The target is a DUF59 domain-containing protein.

Target sequence: MAHSEAASTAEQCRTALEDVTDPELPISIVDLGLIYEVTHDDGHVDVDMTLTAMGCPAAQLMVEEVEERLLELSDVESVDVDIVWDPVWTKDKMTEAGKQQLQSLGISV

Starting minibinder sequence: SRERRLRLSRLLEFMAYLKIYGRQFGAREAFERASRETGMSAEDVLREFDDFERYYRERSEENARYIREEREEFLRFLERIRNQ

Folding the sequences together gives this model.
Amino acid sequence: MAHSEAASTAEQCRTALEDVTDPELPISIVDLGLIYEVTHDDGHVDVDMTLTAMGCPAAQLMVEEVEERLLELSDVESVDVDIVWDPVWTKDKMTEAGKQQLQSLGISV
Amino acid sequence: SRERRLRLSRLLEFMAYLKIYGRQFGAREAFERASRETGMSAEDVLREFDDFERYYRERSEENARYIREEREEFLRFLERIRNQ
Repeated sequence: MAHSEAASTAEQCRTALEDVTDPELPISIVDLGLIYEVTHDDGHVDVDMTLTAMGCPAAQLMVEEVEERLLELSDVESVDVDIVWDPVWTKDKMTEAGKQQLQSLGISV
Repeated sequence: SRERRLRLSRLLEFMAYLKIYGRQFGAREAFERASRETGMSAEDVLREFDDFERYYRERSEENARYIREEREEFLRFLERIRNQ
């Protein structure tokens, strides 16, 4: 099928999170590979998200940005974001677009 | 609100670009590049930091502290430019 049916709410959520940028790197948290899982059930969205290092001082800001962005979606009534550390984030989790964007900024990936 | 979220995103992008370019270029060039990427002037950045510090002061001490620390880093960066 060249065209899918309407994207699931979980898929719409993952796409929406492309608008959320890491505070230390000017690329989306999706392209950085920080979003491990998004699930939706009955208007409630659960997000498992990681960070590139423990002790990130912007962690709560990032959580709030994720929550607010997802609450803008019509099928989302509530959001829980969990910061998870397993598996540990590595550069291999980045999308190819994210790697290319960082390389254009002179950052070794 | 959506407008507030987008303003915060732009402020944080400015700081991210500033830090990245600051490792590669002189302070003035790093600032100019970060400003070009985001459309923000130094005055805009300071205004946004003040607005978000005020917003978070009554809502999240952790976020307010983060905003204050980033604002101080920005001021130190401006001092580097002035001392060139």

All structures and changes in binding described here are computed predictions, not laboratory measurements.

The first step evaluates two swaps in the binder, Leu12 to Tyr and Tyr66 to Gln. This variant is predicted to bind far more weakly than the parent sequence, meaning the best design so far. In the parent, Leu12 on helix 1 rests against target Pro23, and Tyr66 on helix 4 covers target Pro57, Ala58 and Leu61. The variant cannot be placed reliably on the target. Crowding at position 12 or the loss of a ring over a nonpolar patch could be responsible, and neither swap is kept.

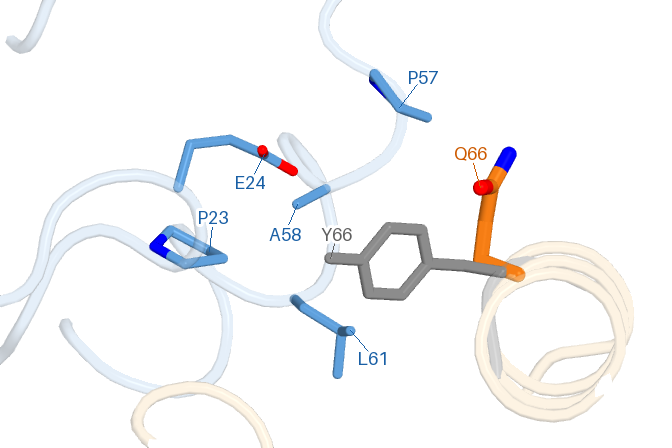
Tyr66 to Gln, overlaid on the parent's pose near target Pro57, Ala58 and Leu61, with the old side chain gray, the new one orange and target residues blue. Throughout, dashed lines are the polar contacts of just the one model drawn; the discussion ignores those that don't recur across predictions.

Following the swaps Tyr56 to Phe and Glu62 to Tyr, predicted affinity falls sharply relative to the parent sequence. Binder Tyr56 on helix 3 originally touches target Leu61, and Glu62 on helix 4 touches target Gln60. One swap removes a hydroxyl and the other replaces an acid with a bulky ring, but without a dependable pose their effects remain unclear. Both are dropped.

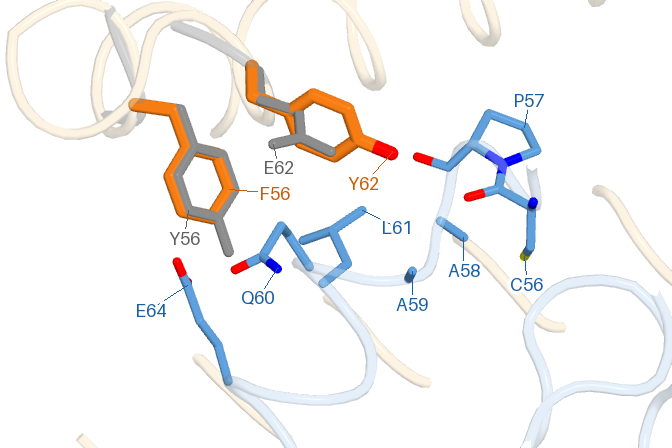
Tyr56 to Phe and Glu62 to Tyr, overlaid on the parent's pose near target Gln60, Leu61 and Glu64.

What Lys19 to Arg produces is essentially unaltered predicted binding. At this helix 1 position, either side chain forms a salt bridge with target Glu24, so the larger guanidinium group appears to add little to the charge already present. The parent keeps Lys19.

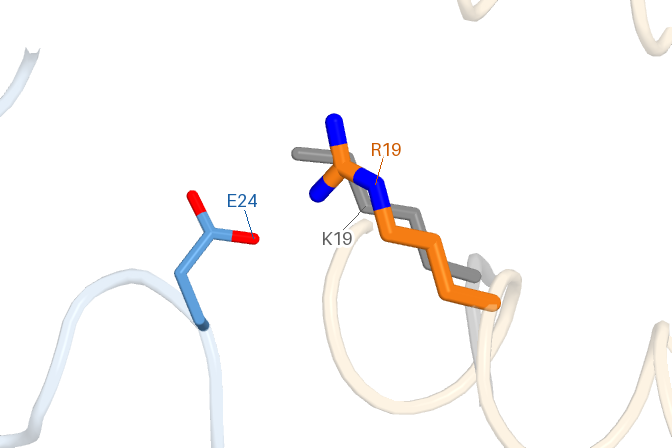
Lys19 to Arg beside target Glu24.

The next step evaluates Asn63 to Gln, and this binder is expected to bind much more weakly than the parent sequence. Asn63, on helix 4, lies against target Gln60 and Leu61 and hydrogen bonds to target Glu64. Glutamine carries the same amide one methylene farther out, yet yields no trustworthy complex. This suggests that reach matters here as well as polarity, and Asn63 stays.

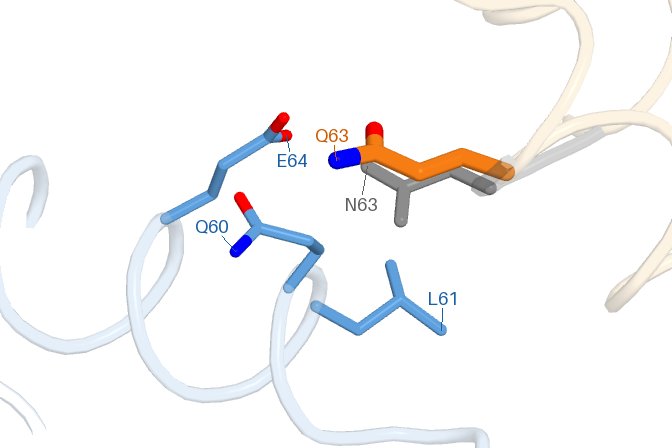
Asn63 to Gln, overlaid on the parent's pose near target Gln60, Leu61 and Glu64.

After Leu8 to Arg and Tyr66 to Phe, computed affinity increases greatly over that of the parent sequence. Leu8 on helix 1 merely touches target Glu65, whereas Arg8 lies along target Leu61 and Glu65 and forms salt bridges with Glu64, Glu65 and Glu68. Binder Phe66 covers the same nonpolar patch as the tyrosine. Elsewhere, binder Arg5 gains packing against target Glu72, binder Leu12 reaches target Leu61, and binder Tyr56 hydrogen bonds to target Glu64.

A positive charge facing an acidic helix is an attractive explanation, although this step cannot divide the credit between the swaps. Both are carried forward into the new parent sequence.

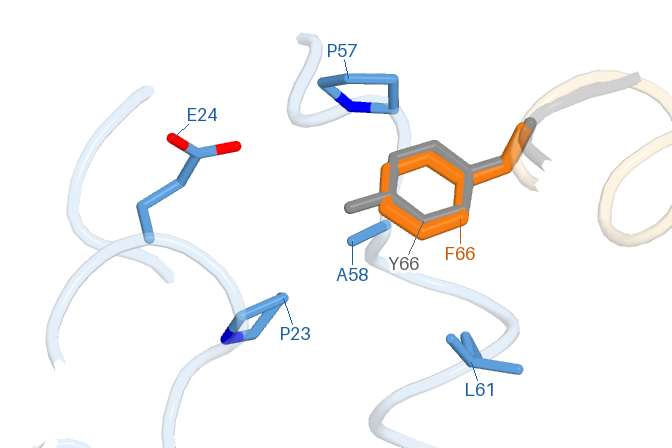
Tyr66 to Phe beside target Pro57, Ala58 and Leu61.

On this new parent, what Lys19 to Arg produces is far weaker predicted binding. Lys19 pairs with target Glu24, while the arginine variant has no well-defined placement. The contacts do not explain why a previously neutral swap is now so costly, a warning that tolerance can depend on the surrounding sequence. Lysine is retained.

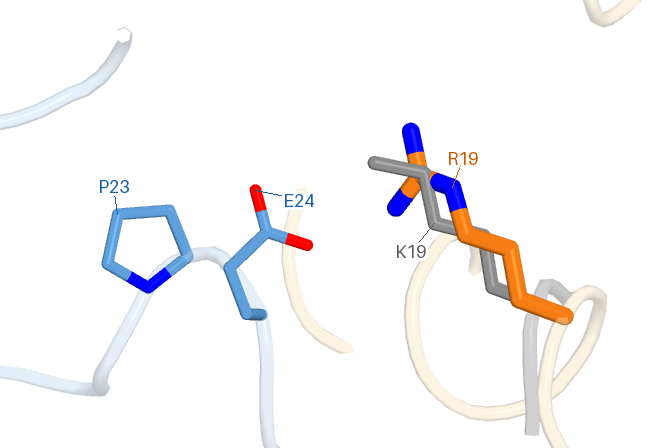
Lys19 to Arg near target Pro23 and Glu24.

Tyr56 to Arg and Glu62 to Asn are evaluated together, giving a binder modelled to bind much more weakly than the parent sequence. Binder Tyr56 now sits against target Leu61 and Glu64 and hydrogen bonds to the latter, while binder Glu62 meets target Gln60. Arginine might seem suited to the nearby acid, but it may be a poor substitute for the ring's packing. The variant's pose is too uncertain to test that idea, and the pair is discarded.

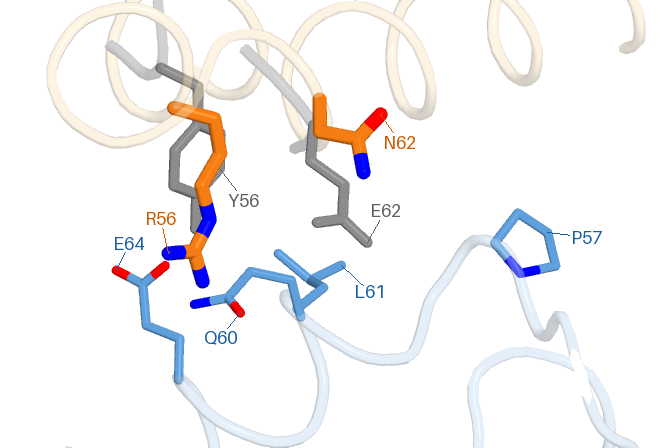
Tyr56 to Arg and Glu62 to Asn, overlaid on the parent's pose near target Gln60, Leu61 and Glu64.

Predicted affinity following Arg8 to Leu and Asn63 to Ile drops steeply from that of the parent sequence. Leucine cannot sustain the salt bridges from Arg8 to the target's glutamates, and an isoleucine side chain cannot replace the hydrogen bonding of Asn63 to target Glu64 and the Leu61 backbone. No reliable complex emerges, plausibly because both sites lose their polar groups. The parent is unchanged.

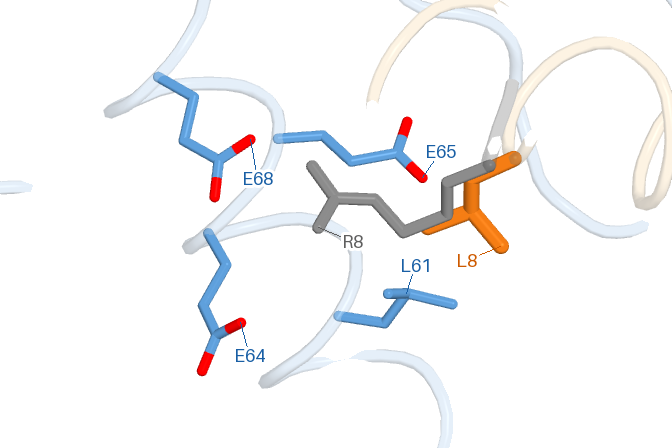
Arg8 to Leu near target Leu61, Glu64, Glu65 and Glu68.

What Leu12 to Tyr and Glu62 to Tyr produce is much weaker computed binding. In the parent sequence, binder Leu12 touches target Leu61 and binder Glu62 touches target Gln60, but the variant's position is unresolved. Large rings may fit these sites poorly. Each tyrosine has appeared in an earlier unfavorable pair, though neither has been isolated, and neither is adopted.

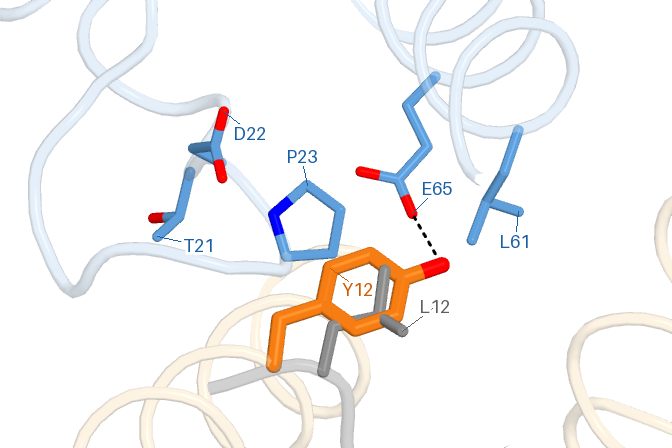
Leu12 to Tyr near target Pro23, Leu61 and Glu65.

The following step evaluates Glu62 to Thr with Asn63 to Tyr, and this binder is predicted to bind far less tightly than the parent sequence. Both original residues contact target Gln60, and Asn63 also hydrogen bonds to target Glu64 and the Leu61 backbone. The variant has no credible bound arrangement and is set aside. Its result fits a preference for a short amide at position 63, though the threonine may contribute.

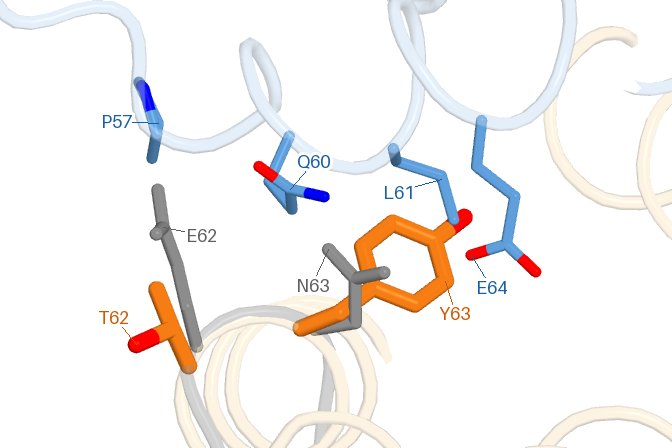
Asn63 to Tyr and Glu62 to Thr, overlaid on the parent's pose near target Gln60, Leu61 and Glu64.

With Glu13 to Asn, modelled affinity increases relative to the parent sequence. Glu13 on helix 1 only grazes Thr21 in a target loop, whereas Asn13 forms a hydrogen bond with it. Binder Arg8 also gains packing against target Glu64. The shorter, neutral amide can both donate and accept hydrogen bonds, which probably suits this site, and removing a negative charge may help against an acidic target surface. Asn13 joins Arg8 and Phe66 in the parent sequence.

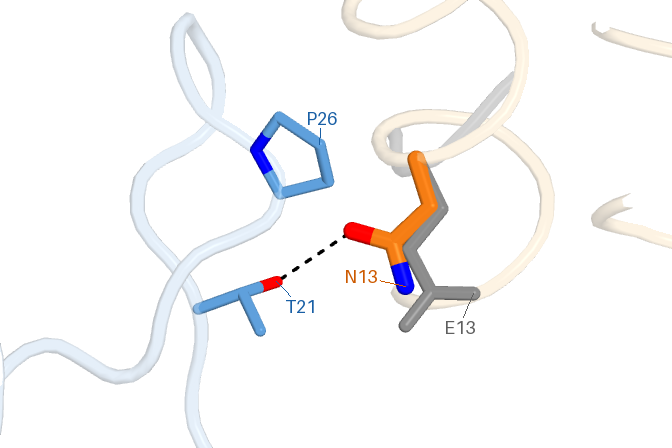
Glu13 to Asn beside target Thr21 and Pro26.

What Tyr21 to Phe produces is far weaker predicted binding. Binder Tyr21 on helix 1 rests on target Leu105, but phenylalanine scarcely reaches that residue and the binder shifts its pose. Only a hydroxyl is removed, so that group may help seat the ring, although no hydrogen bond to the target accounts for so large an effect. Tyr21 stays.

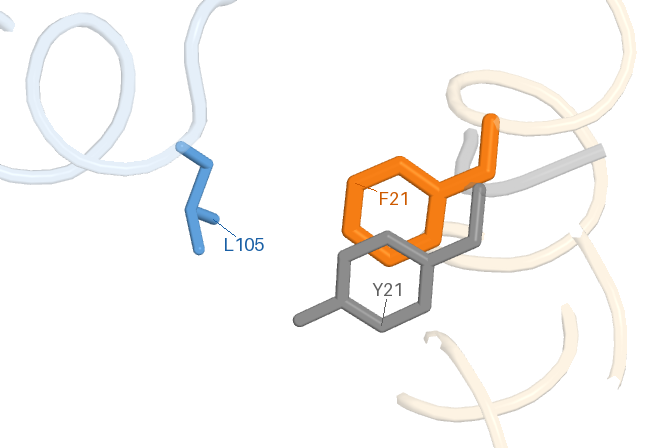
Tyr21 to Phe beside target Leu105.

Evaluating Lys19 to Arg with Gly22 to Ala gives a binder expected to bind more weakly than the parent sequence. Arg19 preserves the salt bridge to target Glu24, and position 22 on helix 1 makes no lasting target contact in either form. Binder Arg8 loses its packing against target Glu64, which may matter more than the relief of a repulsion between binder Glu70 and target Glu24. Neither swap is kept.

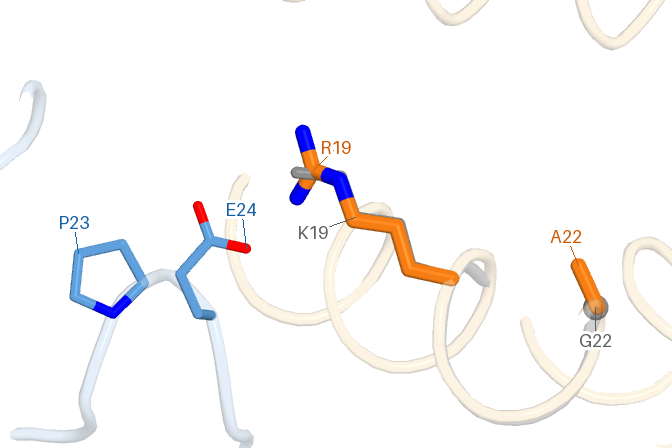
Lys19 to Arg and Gly22 to Ala, with target Pro23 and Glu24.

Computed affinity following Lys19 to Arg and Glu70 to Lys decreases relative to the parent sequence. Locally the chemistry looks favorable: Lys70 on helix 4 turns a repulsion with target Glu24 into a salt bridge, while Arg19 keeps its own bridge and adds packing and a hydrogen bond to the backbone of that residue. However, binder Arg8 again loses packing against target Glu64. Gains at one site may thus come at a cost to another, and the parent stands.

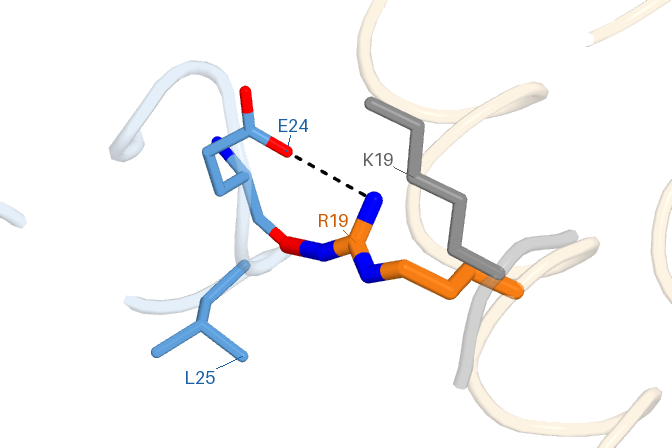
Lys19 to Arg beside target Glu24 and Leu25.

What Gly22 to Ala and Phe49 to Leu produce is a large loss of predicted binding. Neither position, on helices 1 and 3 respectively, touches the target consistently before or after, yet binder Ile20 loses contact with target Leu105. The effect is presumably indirect, perhaps through altered packing between the binder's own helices. Both swaps are dropped.

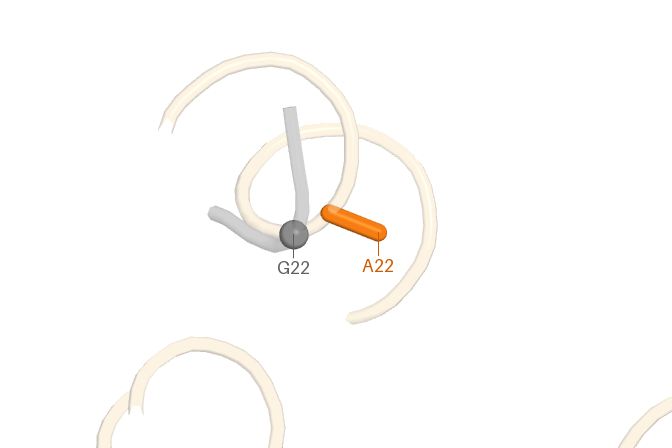
Gly22 to Ala, with no target residue near enough to be drawn.

Ser60 to Ala and Phe66 to Ile are evaluated next, and this binder is modelled to bind far more weakly than the parent sequence. Ser60 lies in a binder loop without a stable target contact, while Phe66 spans target Pro57, Ala58 and Leu61. The variant cannot be positioned with confidence and is rejected. Branched isoleucine may cover the patch less well than a flat ring, although an effect of the loop swap cannot be excluded.

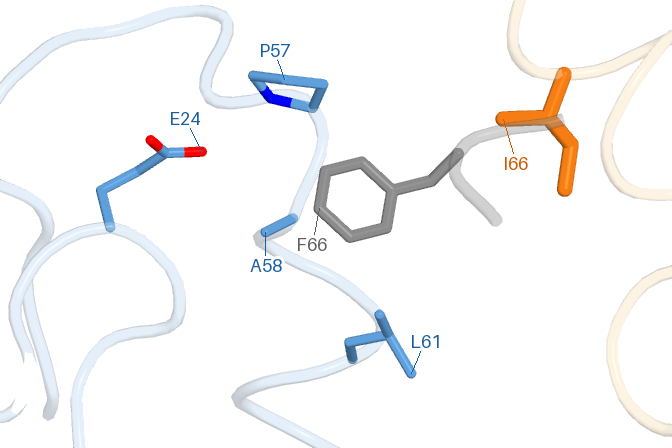
Phe66 to Ile, overlaid on the parent's pose near target Pro57, Ala58 and Leu61.

After Ala16 to Leu and Ser60 to Lys, predicted affinity falls far below that of the parent sequence. Ala16 on helix 1 fits against target Glu24 and Leu25, and leucine extends this contact to Pro26. At the same time, binder Leu12, Asn13 and Tyr17 lose their respective contacts with target Pro23, Thr21 and Leu105. Since Lys60 does not engage the target, a reasonable inference is that leucine wedges helix 1 away, though it is not tested alone. The parent is retained.

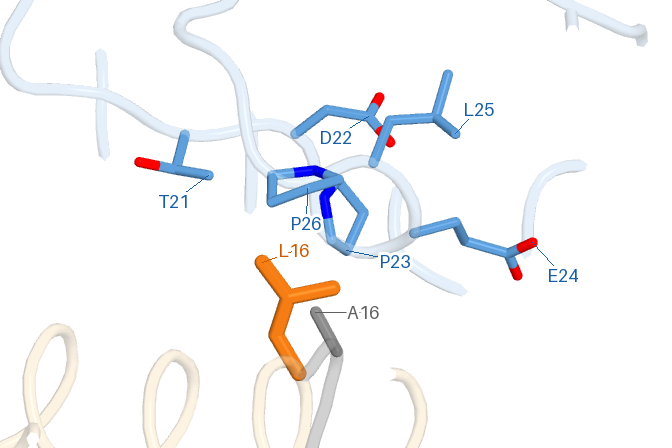
Ala16 to Leu beside the target stretch from Thr21 to Pro26.

What Arg8 to Leu produces on its own is weaker computed binding. The salt bridges to target Glu64, Glu65 and Glu68 disappear, leucine finds no lasting contact, and the pose moves. Binder Arg2, Arg5 and Leu12 also lose packing against target Glu72, Glu68 and Pro23, respectively. This isolates a contribution from Arg8, which appears to help align helix 1, and the arginine stays.

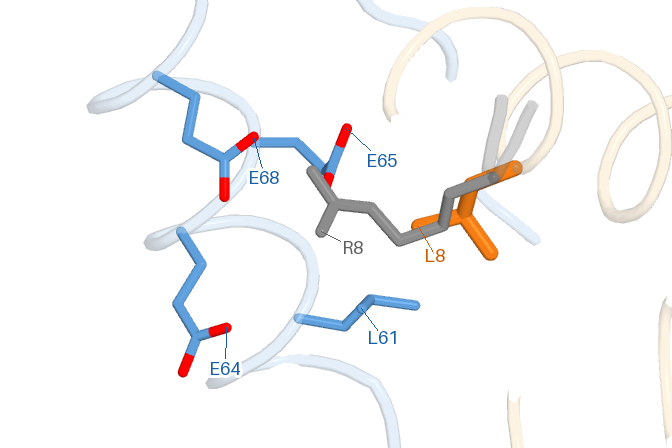
Arg8 to Leu facing target Leu61, Glu64, Glu65 and Glu68.

Evaluating Arg8 to Lys with Glu62 to Ala gives a binder predicted to bind about as strongly as the parent sequence. Lys8 keeps the salt bridges to target Glu64, Glu65 and Glu68, and Ala62 still touches target Gln60, although binder Asn63 loses its hydrogen bond to target Glu64. Positive charge therefore seems to be the main requirement at position 8, while the acid at position 62 appears dispensable. With no clear gain, the parent remains.

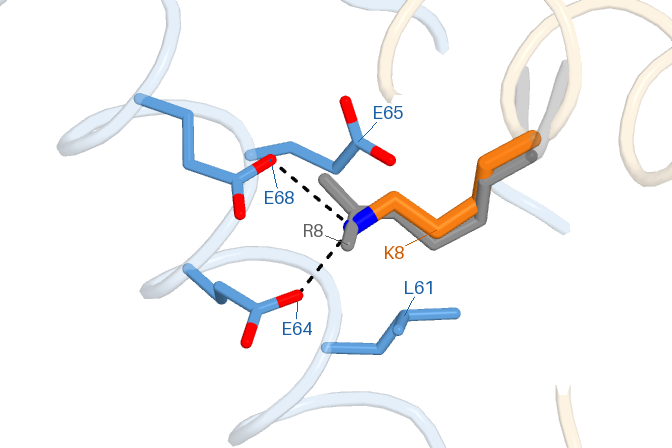
Arg8 to Lys facing target Leu61, Glu64, Glu65 and Glu68.

The best design overall carries Leu8 to Arg, Glu13 to Asn and Tyr66 to Phe. Its interface is modelled with confidence, and it is predicted to bind far more strongly than the starting design.

Final sequence: SRERRLRRSRLLNFMAYLKIYGRQFGAREAFERASRETGMSAEDVLREFDDFERYYRERSEENARFIREEREEFLRFLERIRNQ

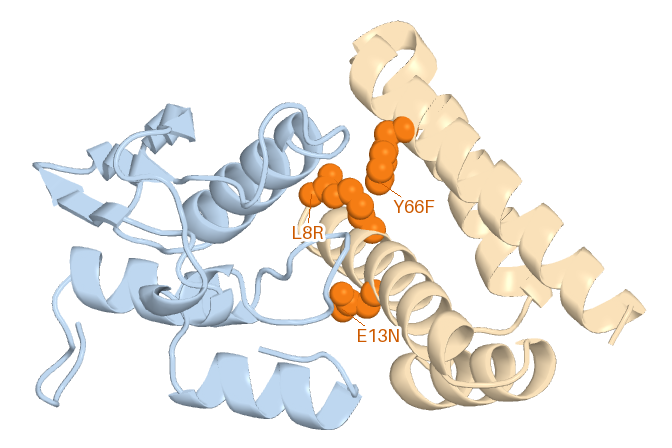
The whole final complex, with the target pale blue, the binder pale orange and the side chains that differ from the start as orange spheres.

Against this target, the predictions favor a binder that presents positive charge to the acidic helix. Arginine or lysine at binder position 8 meets target Glu64, Glu65 and Glu68, supported by binder Arg5 at target Glu72. Along the target loop from Thr21 to Pro26, they favor a neutral hydrogen bonding amide at binder position 13, probably a small residue at 16, and lysine at 19, where no arginine variant improves on its parent. Binder Leu12 contacts target Pro23 and Leu61, while binder Tyr17, Ile20 and Tyr21 gather around target Leu105, with tyrosine strongly preferred to phenylalanine at 21.

Around target Leu61, the favored binder residues are Tyr56, the short amide of Asn63, and an aromatic ring at 66 that also covers target Pro57 and Ala58. The predictions argue against leucine at 8 and a longer amide at 63. With less certainty, because the swaps come in pairs, they also argue against added bulk at 12, 16 or 62, removal of the ring at 56 or 66, and changes to Gly22 and Phe49 outside the contact surface. A new local contact appears worthwhile only when the rest of the interface stays seated.